The target was a zinc finger protein from Saccharopolyspora.

Target sequence: MAFWIVGVGEKVRHATDIRPGAAPAGDWIPTLCEVWIRVPFSTVIGQEPKSKDVTERCPNCTEAVSQRKYRDINWDF

Starting antibody Fv, with its heavy chain (HC) and light chain (LC) each numbered sequentially: VH: QVQLVQSGAEVKKPGASVKVSCKASGYTFTDHSMNWVRQAPGQGLEWMGEIFPEYGETYYDEKFQGRVTMTRDTSISTAYMELSRLRSDDTAVYYCARNGEVSDDPMAYWGQGTTVTVSS VL: DIQMTQSPSFLSASVGDRVTITCRASQSINPPRAWYQQKPEKAPKRLIYKASSLASGVPSRFSGSGSGTEFTLTISSLQPEDFATYYCQQPYGRRFTFGQGTKLEIK

Here is the predicted structure of the unmutated complex.
Amino acid sequence: MAFWIVGVGEKVRHATDIRPGAAPAGDWIPTLCEVWIRVPFSTVIGQEPKSKDVTERCPNCTEAVSQRKYRDINWDF
Amino acid sequence: QVQLVQSGAEVKKPGASVKVSCKASGYTFTDHSMNWVRQAPGQGLEWMGEIFPEYGETYYDEKFQGRVTMTRDTSISTAYMELSRLRSDDTAVYYCARNGEVSDDPMAYWGQGTTVTVSS
Amino acid sequence: DIQMTQSPSFLSASVGDRVTITCRASQSINPPRAWYQQKPEKAPKRLIYKASSLASGVPSRFSGSGSGTEFTLTISSLQPEDFATYYCQQPYGRRFTFGQGTKLEIK
């Protein structure tokens, strides 16, 4: 399962096979294209996640998800 | 041009506190984390902690947990590091350092350093 | 925590020499790794990021390589301005760890 997330300060979504919540916010985690990102902070209850506005996906992660034949989903914190 | 300009040198007595500032320019201050790194005379680089300016979240090295406080003022694009209960072995140059444009480009830009001297 | 060991701590070399500085990390996960040069009384300057990417304005005689638990900085032909202290660095969790440094001096 691949999760498309917006890391802290990122402008595109990267894919990871690390489950949401498995690492705390701010931790460095690897993505499927080997770029490292920071686990994003949770959105305040009652507000829409700012990450919902980020629709562009990293092309290298897209290739990696396809090659691994992962099921995938956008995830917003 | 990204610039990080730090406050001037400080002389402190043991038991006091020091607050060092780092004024950022040339980029959107809230888009990038800010690290604090120190260097004792003749010694290596020692990471102290990091602040994420948008929400003010901080992470500190265990060595400084309980003595360090990192803050920011987004209205003037300035990060702060405060170290309390100073000891003589806290004598060092203190640097602020910003990450690069992407997360895998750490500490691309450095301030000029602030010398803090702790002596009786 | 990741332990990181930089070697050698001190290196004496001549202009024109090829020099290699090594860092070892306790884990083989290939986090983004960087190398810094520091001259006396100056802030560190980033040379290499992402293990092998050359920072803007850094001469091509500098290169970074390695994966897993060991990564290196190489200077292919040492120049007079390269005598400095060098530090490796990598993230671990929410932290960054620096090597203890390598002082490179003229023989």
């Amino acid at each position: 399962m691949a999760f498309w997330i917006v890391g802290v300060g990122e402008k595109v979504r990267h894919a990871t096979d690390i489950r949401p919540g498995a690492a705390p916010a701010g931790d460095w985690i690897p993505t499927l294209c080997e770029v490292w990102i920071r686990v994003p902070f949770s959105t305040v209850i009652g507000q829409e996640p700012k990450s919902k506005d980020v629709t562009e996906r990293c092309p290298n992660c897209t290739e990696a998800v396809s090659q691994r034949k992962y099921r995938d989903i956008n995830w917003d914190f | 041009q990204v610039q990080l300009v730090q406050s001037g040198a400080e002389v402190k007595k043991p038991g006091a506190s020091v607050k060092v500032s780092c004024k950022a320019s040339g980029y959107t201050f809230t888009d990038h984390s800010m690290n604090w790194v120190r260097q004792a005379p003749g010694q290596g680089l020692e990471w102290m902690g990091e602040i994420f300016p948008e929400y003010g979240e901080t992470y500190y090295d265990e060595k400084f947990q309980g003595r360090v406080t990192m803050t920011r003022d987004t209205s003037i694009s300035t990060a702060y590091m405060e170290l309390s209960r100073l000891r003589s072995d806290d004598t060092a140059v203190y640097y602020c350092a910003r990450n690069g444009e992407v997360s895998d480009d750490p500490m691309a830009y450095w301030g000029q350093g602030t010398t803090v001297t702790v002596s009786s | 925590d990741i332990q990181m060991t930089q070697s050698p701590s001190f290196l004496s070399a001549s202009v024109g020499d090829r020099v290699t500085i090594t860092c070892r990390a306790s884990q083989s996960i290939n986090p983004p790794r960087a190398w810094y040069q520091q001259k006396p009384e100056k802030a560190p300057k980033r040379l290499i990021y992402k293990a092998s990417s050359l920072a803007s304005g850094v001469p091509s005689r500098f290169s970074g390589s390695g994966s897993g638990t060991e990564f290196t900085l190489t200077i292919s032909s040492l120049q007079p301005e390269d005598f400095a202290t060098y530090y490796c660095q990598q993230p671990y969790g929410r932290r960054f760890t620096f090597g203890q440094g390598t002082k490179l001096e003229i023989k």

All structures and binding effects here were computed, and only experiments could confirm them.

With LC proline 31 to asparagine and LC arginine 94 to threonine, the predicted affinity stayed about where it was. LC Asn31 lay against target Trp36, as the proline had. LC Thr94 still touched target Asp27 but lost the arginine's salt bridge to it and the contact with target Gly26. That suggested the salt bridge was dispensable, although one mutation could have offset the other. The starting design remained the parent sequence.

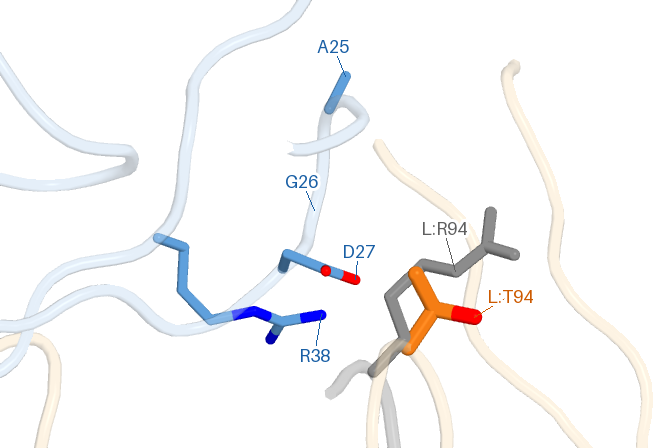
LC arginine 94 to threonine near target Gly26, Asp27 and Arg38, with the old side chain gray, the new one orange and target residues blue. Each close-up shows one of several predicted models, with close polar atoms joined by dashes; some don't hold up in repeat predictions, and the text doesn't count them.

For HC phenylalanine 52 to leucine with HC aspartate 104 to tryptophan, the prediction was weaker binding. In CDR-H2, HC Phe52 had rested against target Val8, Arg38 and Phe41, while HC Asp104 in CDR-H3 had only grazed target Trp28, Val35 and Trp36. The variant could not be placed reliably on the target, so there were no new contacts to interpret.

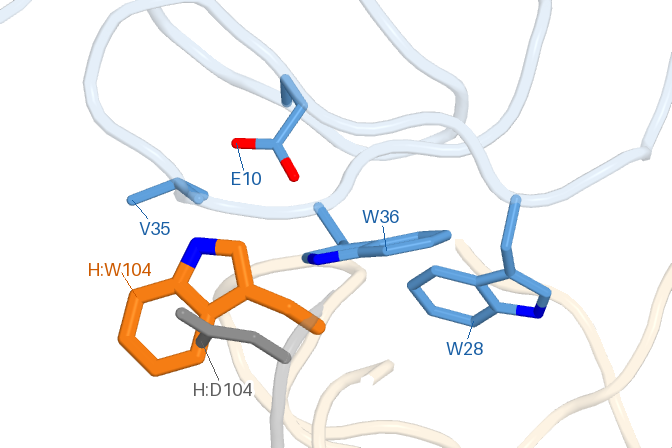
HC aspartate 104 to tryptophan, with target Glu10, Trp28, Val35 and Trp36.

The variant carrying only HC aspartate 104 to tryptophan showed reduced predicted binding. Its binding geometry was also uncertain, but this mutation was enough to do harm alone. A large indole probably fitted poorly where a short carboxylate had sat.

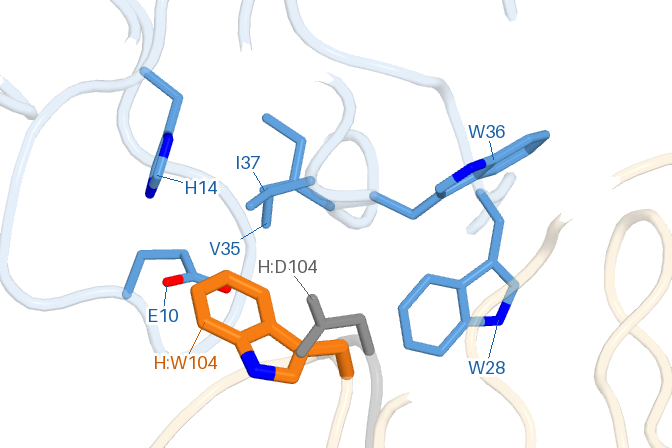
HC aspartate 104 to tryptophan among target Glu10, His14, Trp28 and Trp36.

The LC proline 91 to alanine variant, modelled in complex with the target, was seemingly a stronger binder. Both residues at this CDR-L3 position touched target Trp28. Elsewhere, HC Tyr55 traded a hydrogen bond to target Lys50 for contact with target Val44, but that had also happened in the first design without benefit. Removing the proline ring may have let the loop settle more comfortably against the indole. This design became the parent sequence.

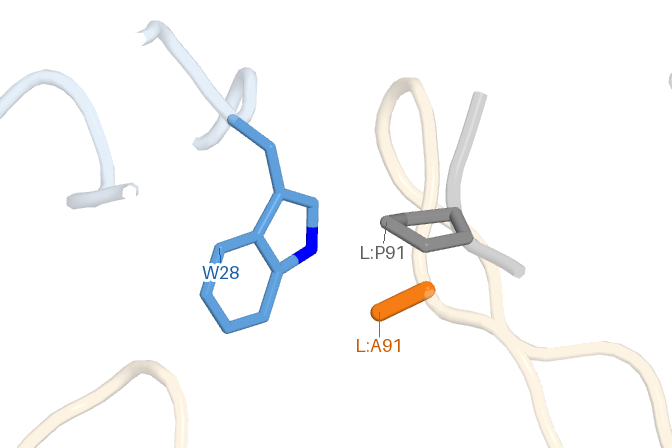
LC proline 91 to alanine beside target Trp28.

With HC serine 33 to arginine and LC phenylalanine 96 to tryptophan in place, the binder was predicted to fall far short of the parent sequence. HC Ser33 had brushed target Arg38, and LC Phe96 had leaned on target Trp28. No dependable model of the complex emerged. Repulsion between arginines and crowding between tryptophans were both plausible causes.

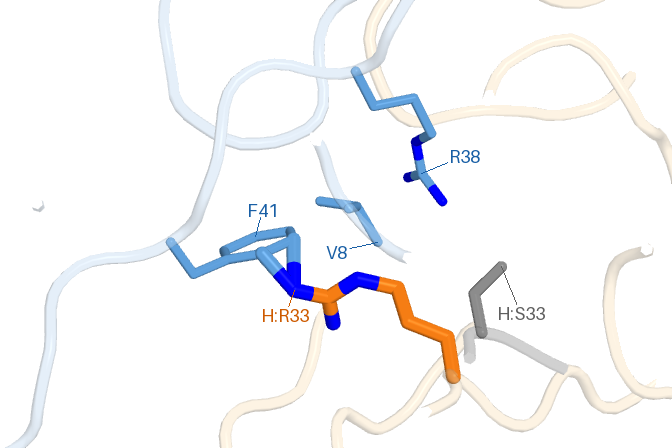
HC serine 33 to arginine, with target Val8, Arg38 and Phe41.

Relative to the parent sequence, LC isoleucine 29 to aspartate with LC phenylalanine 96 to leucine seemed to favor complex formation in the model. In CDR-L1, LC Asp29 just reached target Trp36, whereas the isoleucine had made no consistent contact. LC Leu96 touched target Trp28 more lightly than the phenylalanine had, and HC Pro106 gained contact with that tryptophan. The smaller leucine may have eased crowding, though neither mutation was tested alone. Both were carried forward.

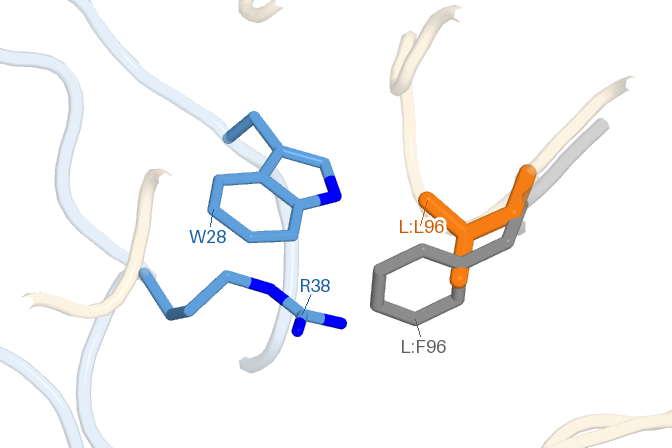
LC phenylalanine 96 to leucine near target Trp28 and Arg38.

With LC aspartate 29 to phenylalanine and LC leucine 96 to methionine, the computed affinity fell. Two glancing contacts became fuller ones, LC Phe29 with target Trp36 and LC Met96 with target Trp28. The contacts did not explain the loss, but more hydrophobic contact with these tryptophans was evidently no guarantee of improvement.

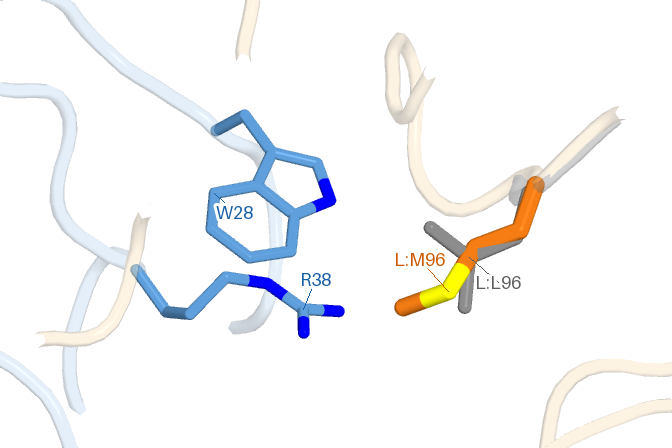
LC leucine 96 to methionine near target Trp28 and Arg38.

For LC aspartate 29 to leucine with LC asparagine 30 to leucine, the call was much weaker predicted binding. LC Leu29 lost the aspartate's light touch on target Trp36. LC Asn30 had made a backbone hydrogen bond to that tryptophan, whereas LC Leu30 merely lay against it, and LC Pro32 lost its contact there. The two leucines may have rearranged CDR-L1.

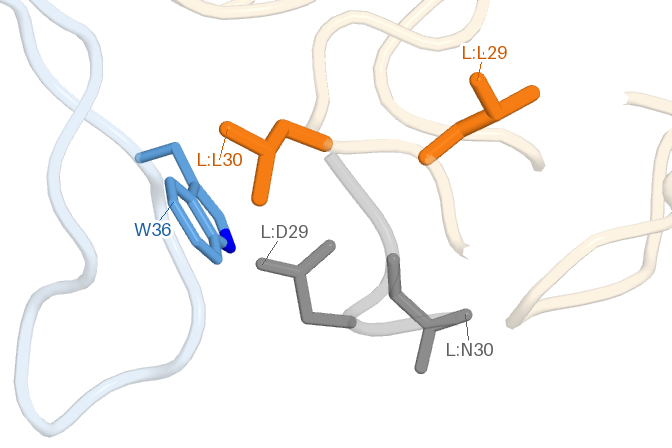
LC aspartate 29 to leucine and asparagine 30 to leucine beside target Trp36, with the old binder superimposed on the new pose.

The variant with HC phenylalanine 52 to methionine and LC proline 32 to glutamine showed sharply reduced predicted binding. HC Phe52 had covered target Val8, Arg38 and Phe41, and LC Pro32 had spanned target Trp28 and Trp36. Replacing rigid rings with flexible chains could have spoiled either fit, but the complex was too uncertain to tell.

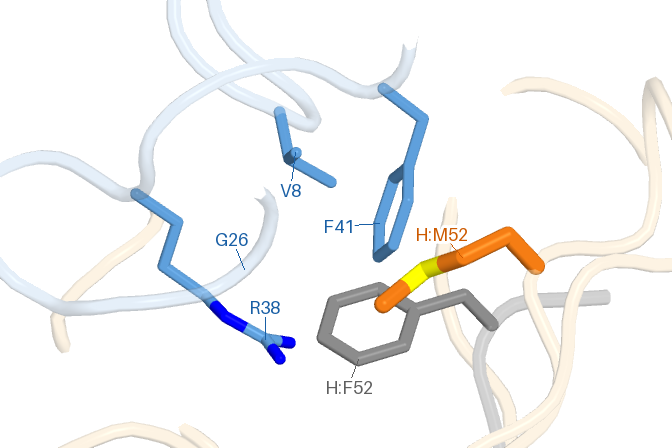
HC phenylalanine 52 to methionine, with target Val8, Gly26, Arg38 and Phe41.

Modelled with the target, the design combining HC tyrosine 55 to isoleucine and HC aspartate 104 to tryptophan appeared to be a far weaker binder. HC Ile55 touched target Phe41, whereas the tyrosine had touched target Val44. In this parent sequence, HC Asp104 had hydrogen bonded to the backbone of target Trp36. HC Trp104 gave that up to press against target Trp28 and Trp36. Meanwhile, LC Asn30 lost its hydrogen bond, and HC Pro106 and LC Pro32 came away from target Trp28. As when it was tried alone, the tryptophan seemed too bulky.

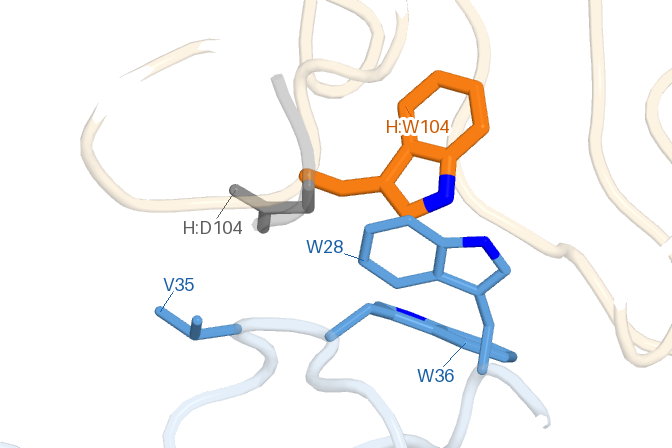
HC aspartate 104 to tryptophan beside target Trp28, Val35 and Trp36.

With HC tyrosine 55 to phenylalanine and LC aspartate 29 to tryptophan in place, the binder was predicted to underperform the parent sequence. HC Phe55 kept the contact with target Val44, and LC Trp29 met target Trp36 more fully than the aspartate had. No lost contact accounted for the result, though it again suggested that a hydrophobic residue suited LC position 29 less well than aspartate.

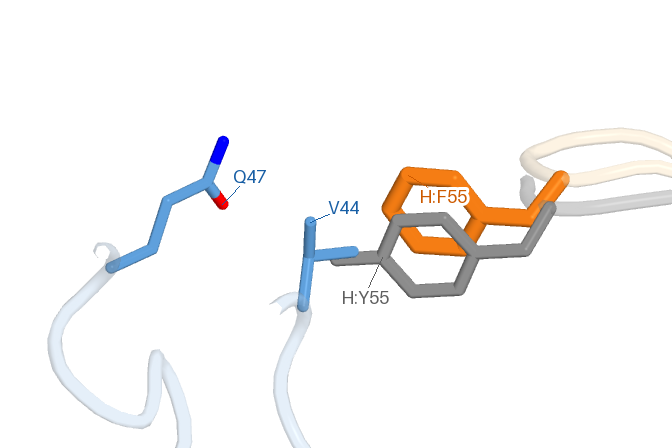
HC tyrosine 55 to phenylalanine near target Val44 and Gln47.

Relative to the parent sequence, HC glutamate 57 to isoleucine with LC proline 32 to phenylalanine seemed to strongly disfavor the modelled complex. HC Ile57 stayed against target Phe41. LC Phe32 kept the proline's contact with target Trp28 but not with target Trp36. HC Pro106 and LC Ala91 also lost target Trp28, and the LC Asn30 hydrogen bond disappeared. The losses clustered around the tryptophans, hinting that the larger ring had displaced its neighbors.

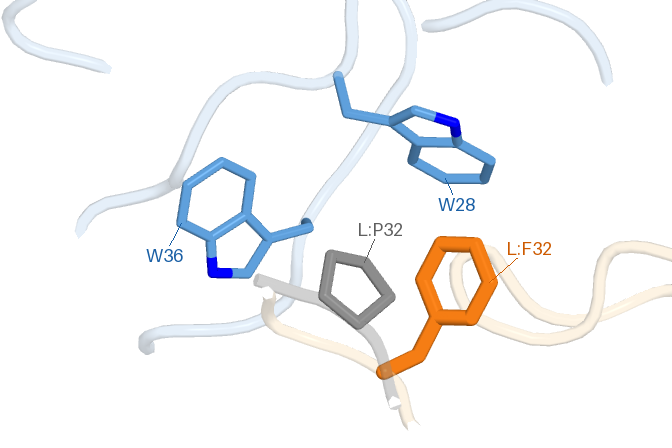
LC proline 32 to phenylalanine, with target Trp28 and Trp36.

With LC proline 31 to phenylalanine and LC arginine 94 to lysine, the predicted affinity dropped steeply. LC Pro31 had sat against target Trp36, and LC Arg94 had paired with target Asp27. The variant gave no trustworthy arrangement. Because the first design had tolerated losing that arginine, bulk at LC position 31 was the likelier cause, though unproven.

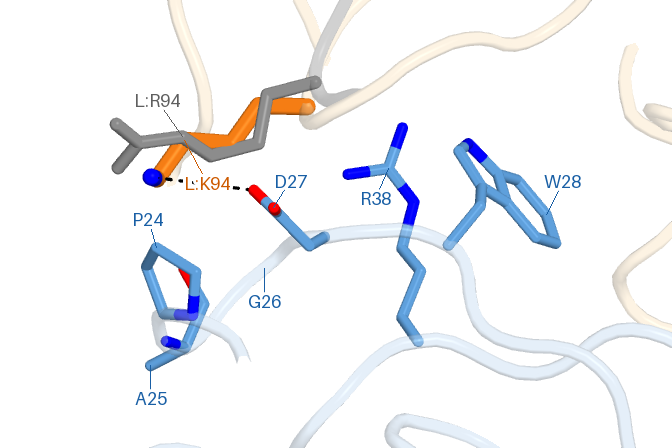
LC arginine 94 to lysine near target Ala25, Gly26, Asp27 and Trp28.

For HC phenylalanine 52 to tyrosine with HC glutamate 54 to aspartate, the prediction was little difference in binding. HC Tyr52 kept target Val8 and Arg38, exchanged target Phe41 for Gly9, and added a hydrogen bond to the arginine. The shorter HC Asp54 lost the salt bridge to target Lys50, and LC Arg94 lost its bridge to target Asp27. Gains and losses may have cancelled, and the parent sequence was kept.

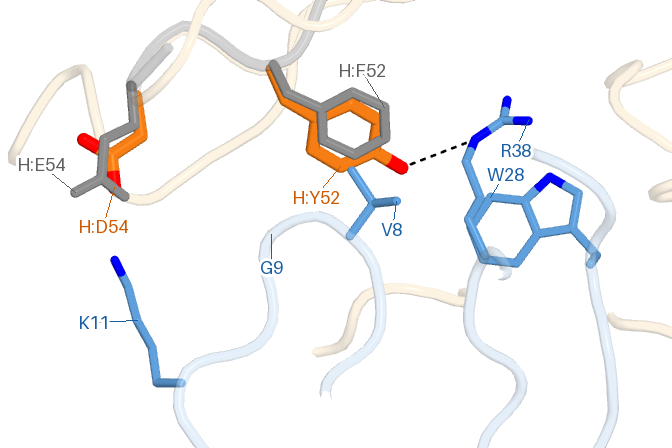
HC phenylalanine 52 to tyrosine and glutamate 54 to aspartate near target Val8, Gly9, Lys11 and Arg38, with the old binder superimposed on the new pose.

The variant with HC phenylalanine 52 to tyrosine and LC glycine 93 to phenylalanine showed improved predicted binding. HC Tyr52 again hydrogen bonded to target Arg38, and the retained HC Glu54 switched its salt bridge from target Lys50 to Lys11. LC Phe93 preserved the glycine's backbone-to-backbone hydrogen bond with target Trp28 and added contact with target Asp27. The gain could have come from that ring, from the tyrosine working alongside the glutamate, or from both. The two mutations joined the parent sequence.

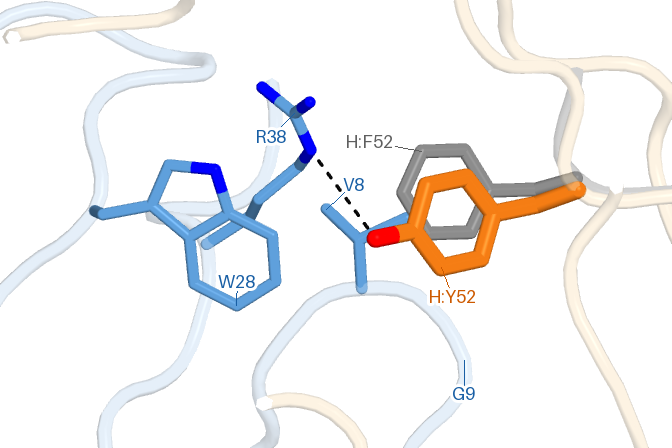
HC phenylalanine 52 to tyrosine near target Val8, Gly9, Trp28 and Arg38, with the old binder superimposed on the new pose.

The design with HC aspartate 31 to glutamate and HC tyrosine 55 to phenylalanine, modelled in complex, was seemingly no different as a binder. HC Glu31 lost the aspartate's salt bridge to target Lys11, and HC Phe55 lost the tyrosine's contact with target Lys50. Both interactions probably contributed little, and neither mutation was kept.

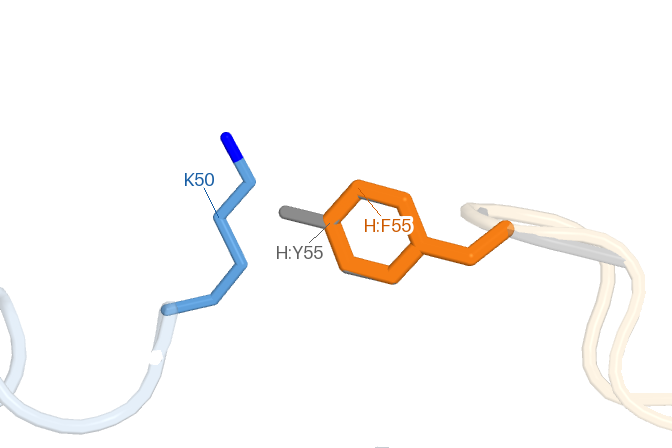
HC tyrosine 55 to phenylalanine near target Lys50.

The best design overall therefore carried HC Tyr52 with LC Asp29, Ala91, Phe93 and Leu96. It was predicted to bind far better than the starting design, with moderate confidence in the modelled interface.

Final sequence: VH: QVQLVQSGAEVKKPGASVKVSCKASGYTFTDHSMNWVRQAPGQGLEWMGEIYPEYGETYYDEKFQGRVTMTRDTSISTAYMELSRLRSDDTAVYYCARNGEVSDDPMAYWGQGTTVTVSS VL: DIQMTQSPSFLSASVGDRVTITCRASQSDNPPRAWYQQKPEKAPKRLIYKASSLASGVPSRFSGSGSGTEFTLTISSLQPEDFATYYCQQAYFRRLTFGQGTKLEIK

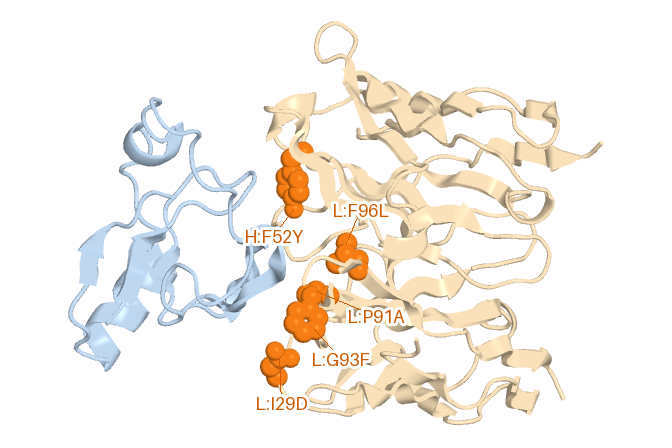
The whole final complex, with the target pale blue, the binder pale orange and side chains that differ from the start as orange spheres.

The predictions favored a binder that surrounded target Trp28 and Trp36 without crowding them. That meant alanine at LC 91, leucine at LC 96, aspartate at LC 29 and proline at LC 32, with a compact residue at LC 31 and asparagine retained at LC 30. Small polar residues, HC Ser103 and Asp104, hydrogen bonded to the backbone of target Trp36, while LC 93 had room for an aromatic ring beside target Asp27. Around target Val8 and Arg38, the favored arrangement was an aromatic residue at HC 52, tyrosine in the best design, supported by the unvaried HC Glu50 and Tyr59. The salt bridges from HC Asp31 and LC Arg94 appeared more negotiable.

The clearest thing to avoid was tryptophan at HC 104. On the evidence of paired mutations only, the predictions also disfavored large hydrophobic residues at LC 29 through 32, glutamine at LC 32, tryptophan or methionine at LC 96, leucine or methionine at HC 52, and arginine at HC 33 next to target Arg38.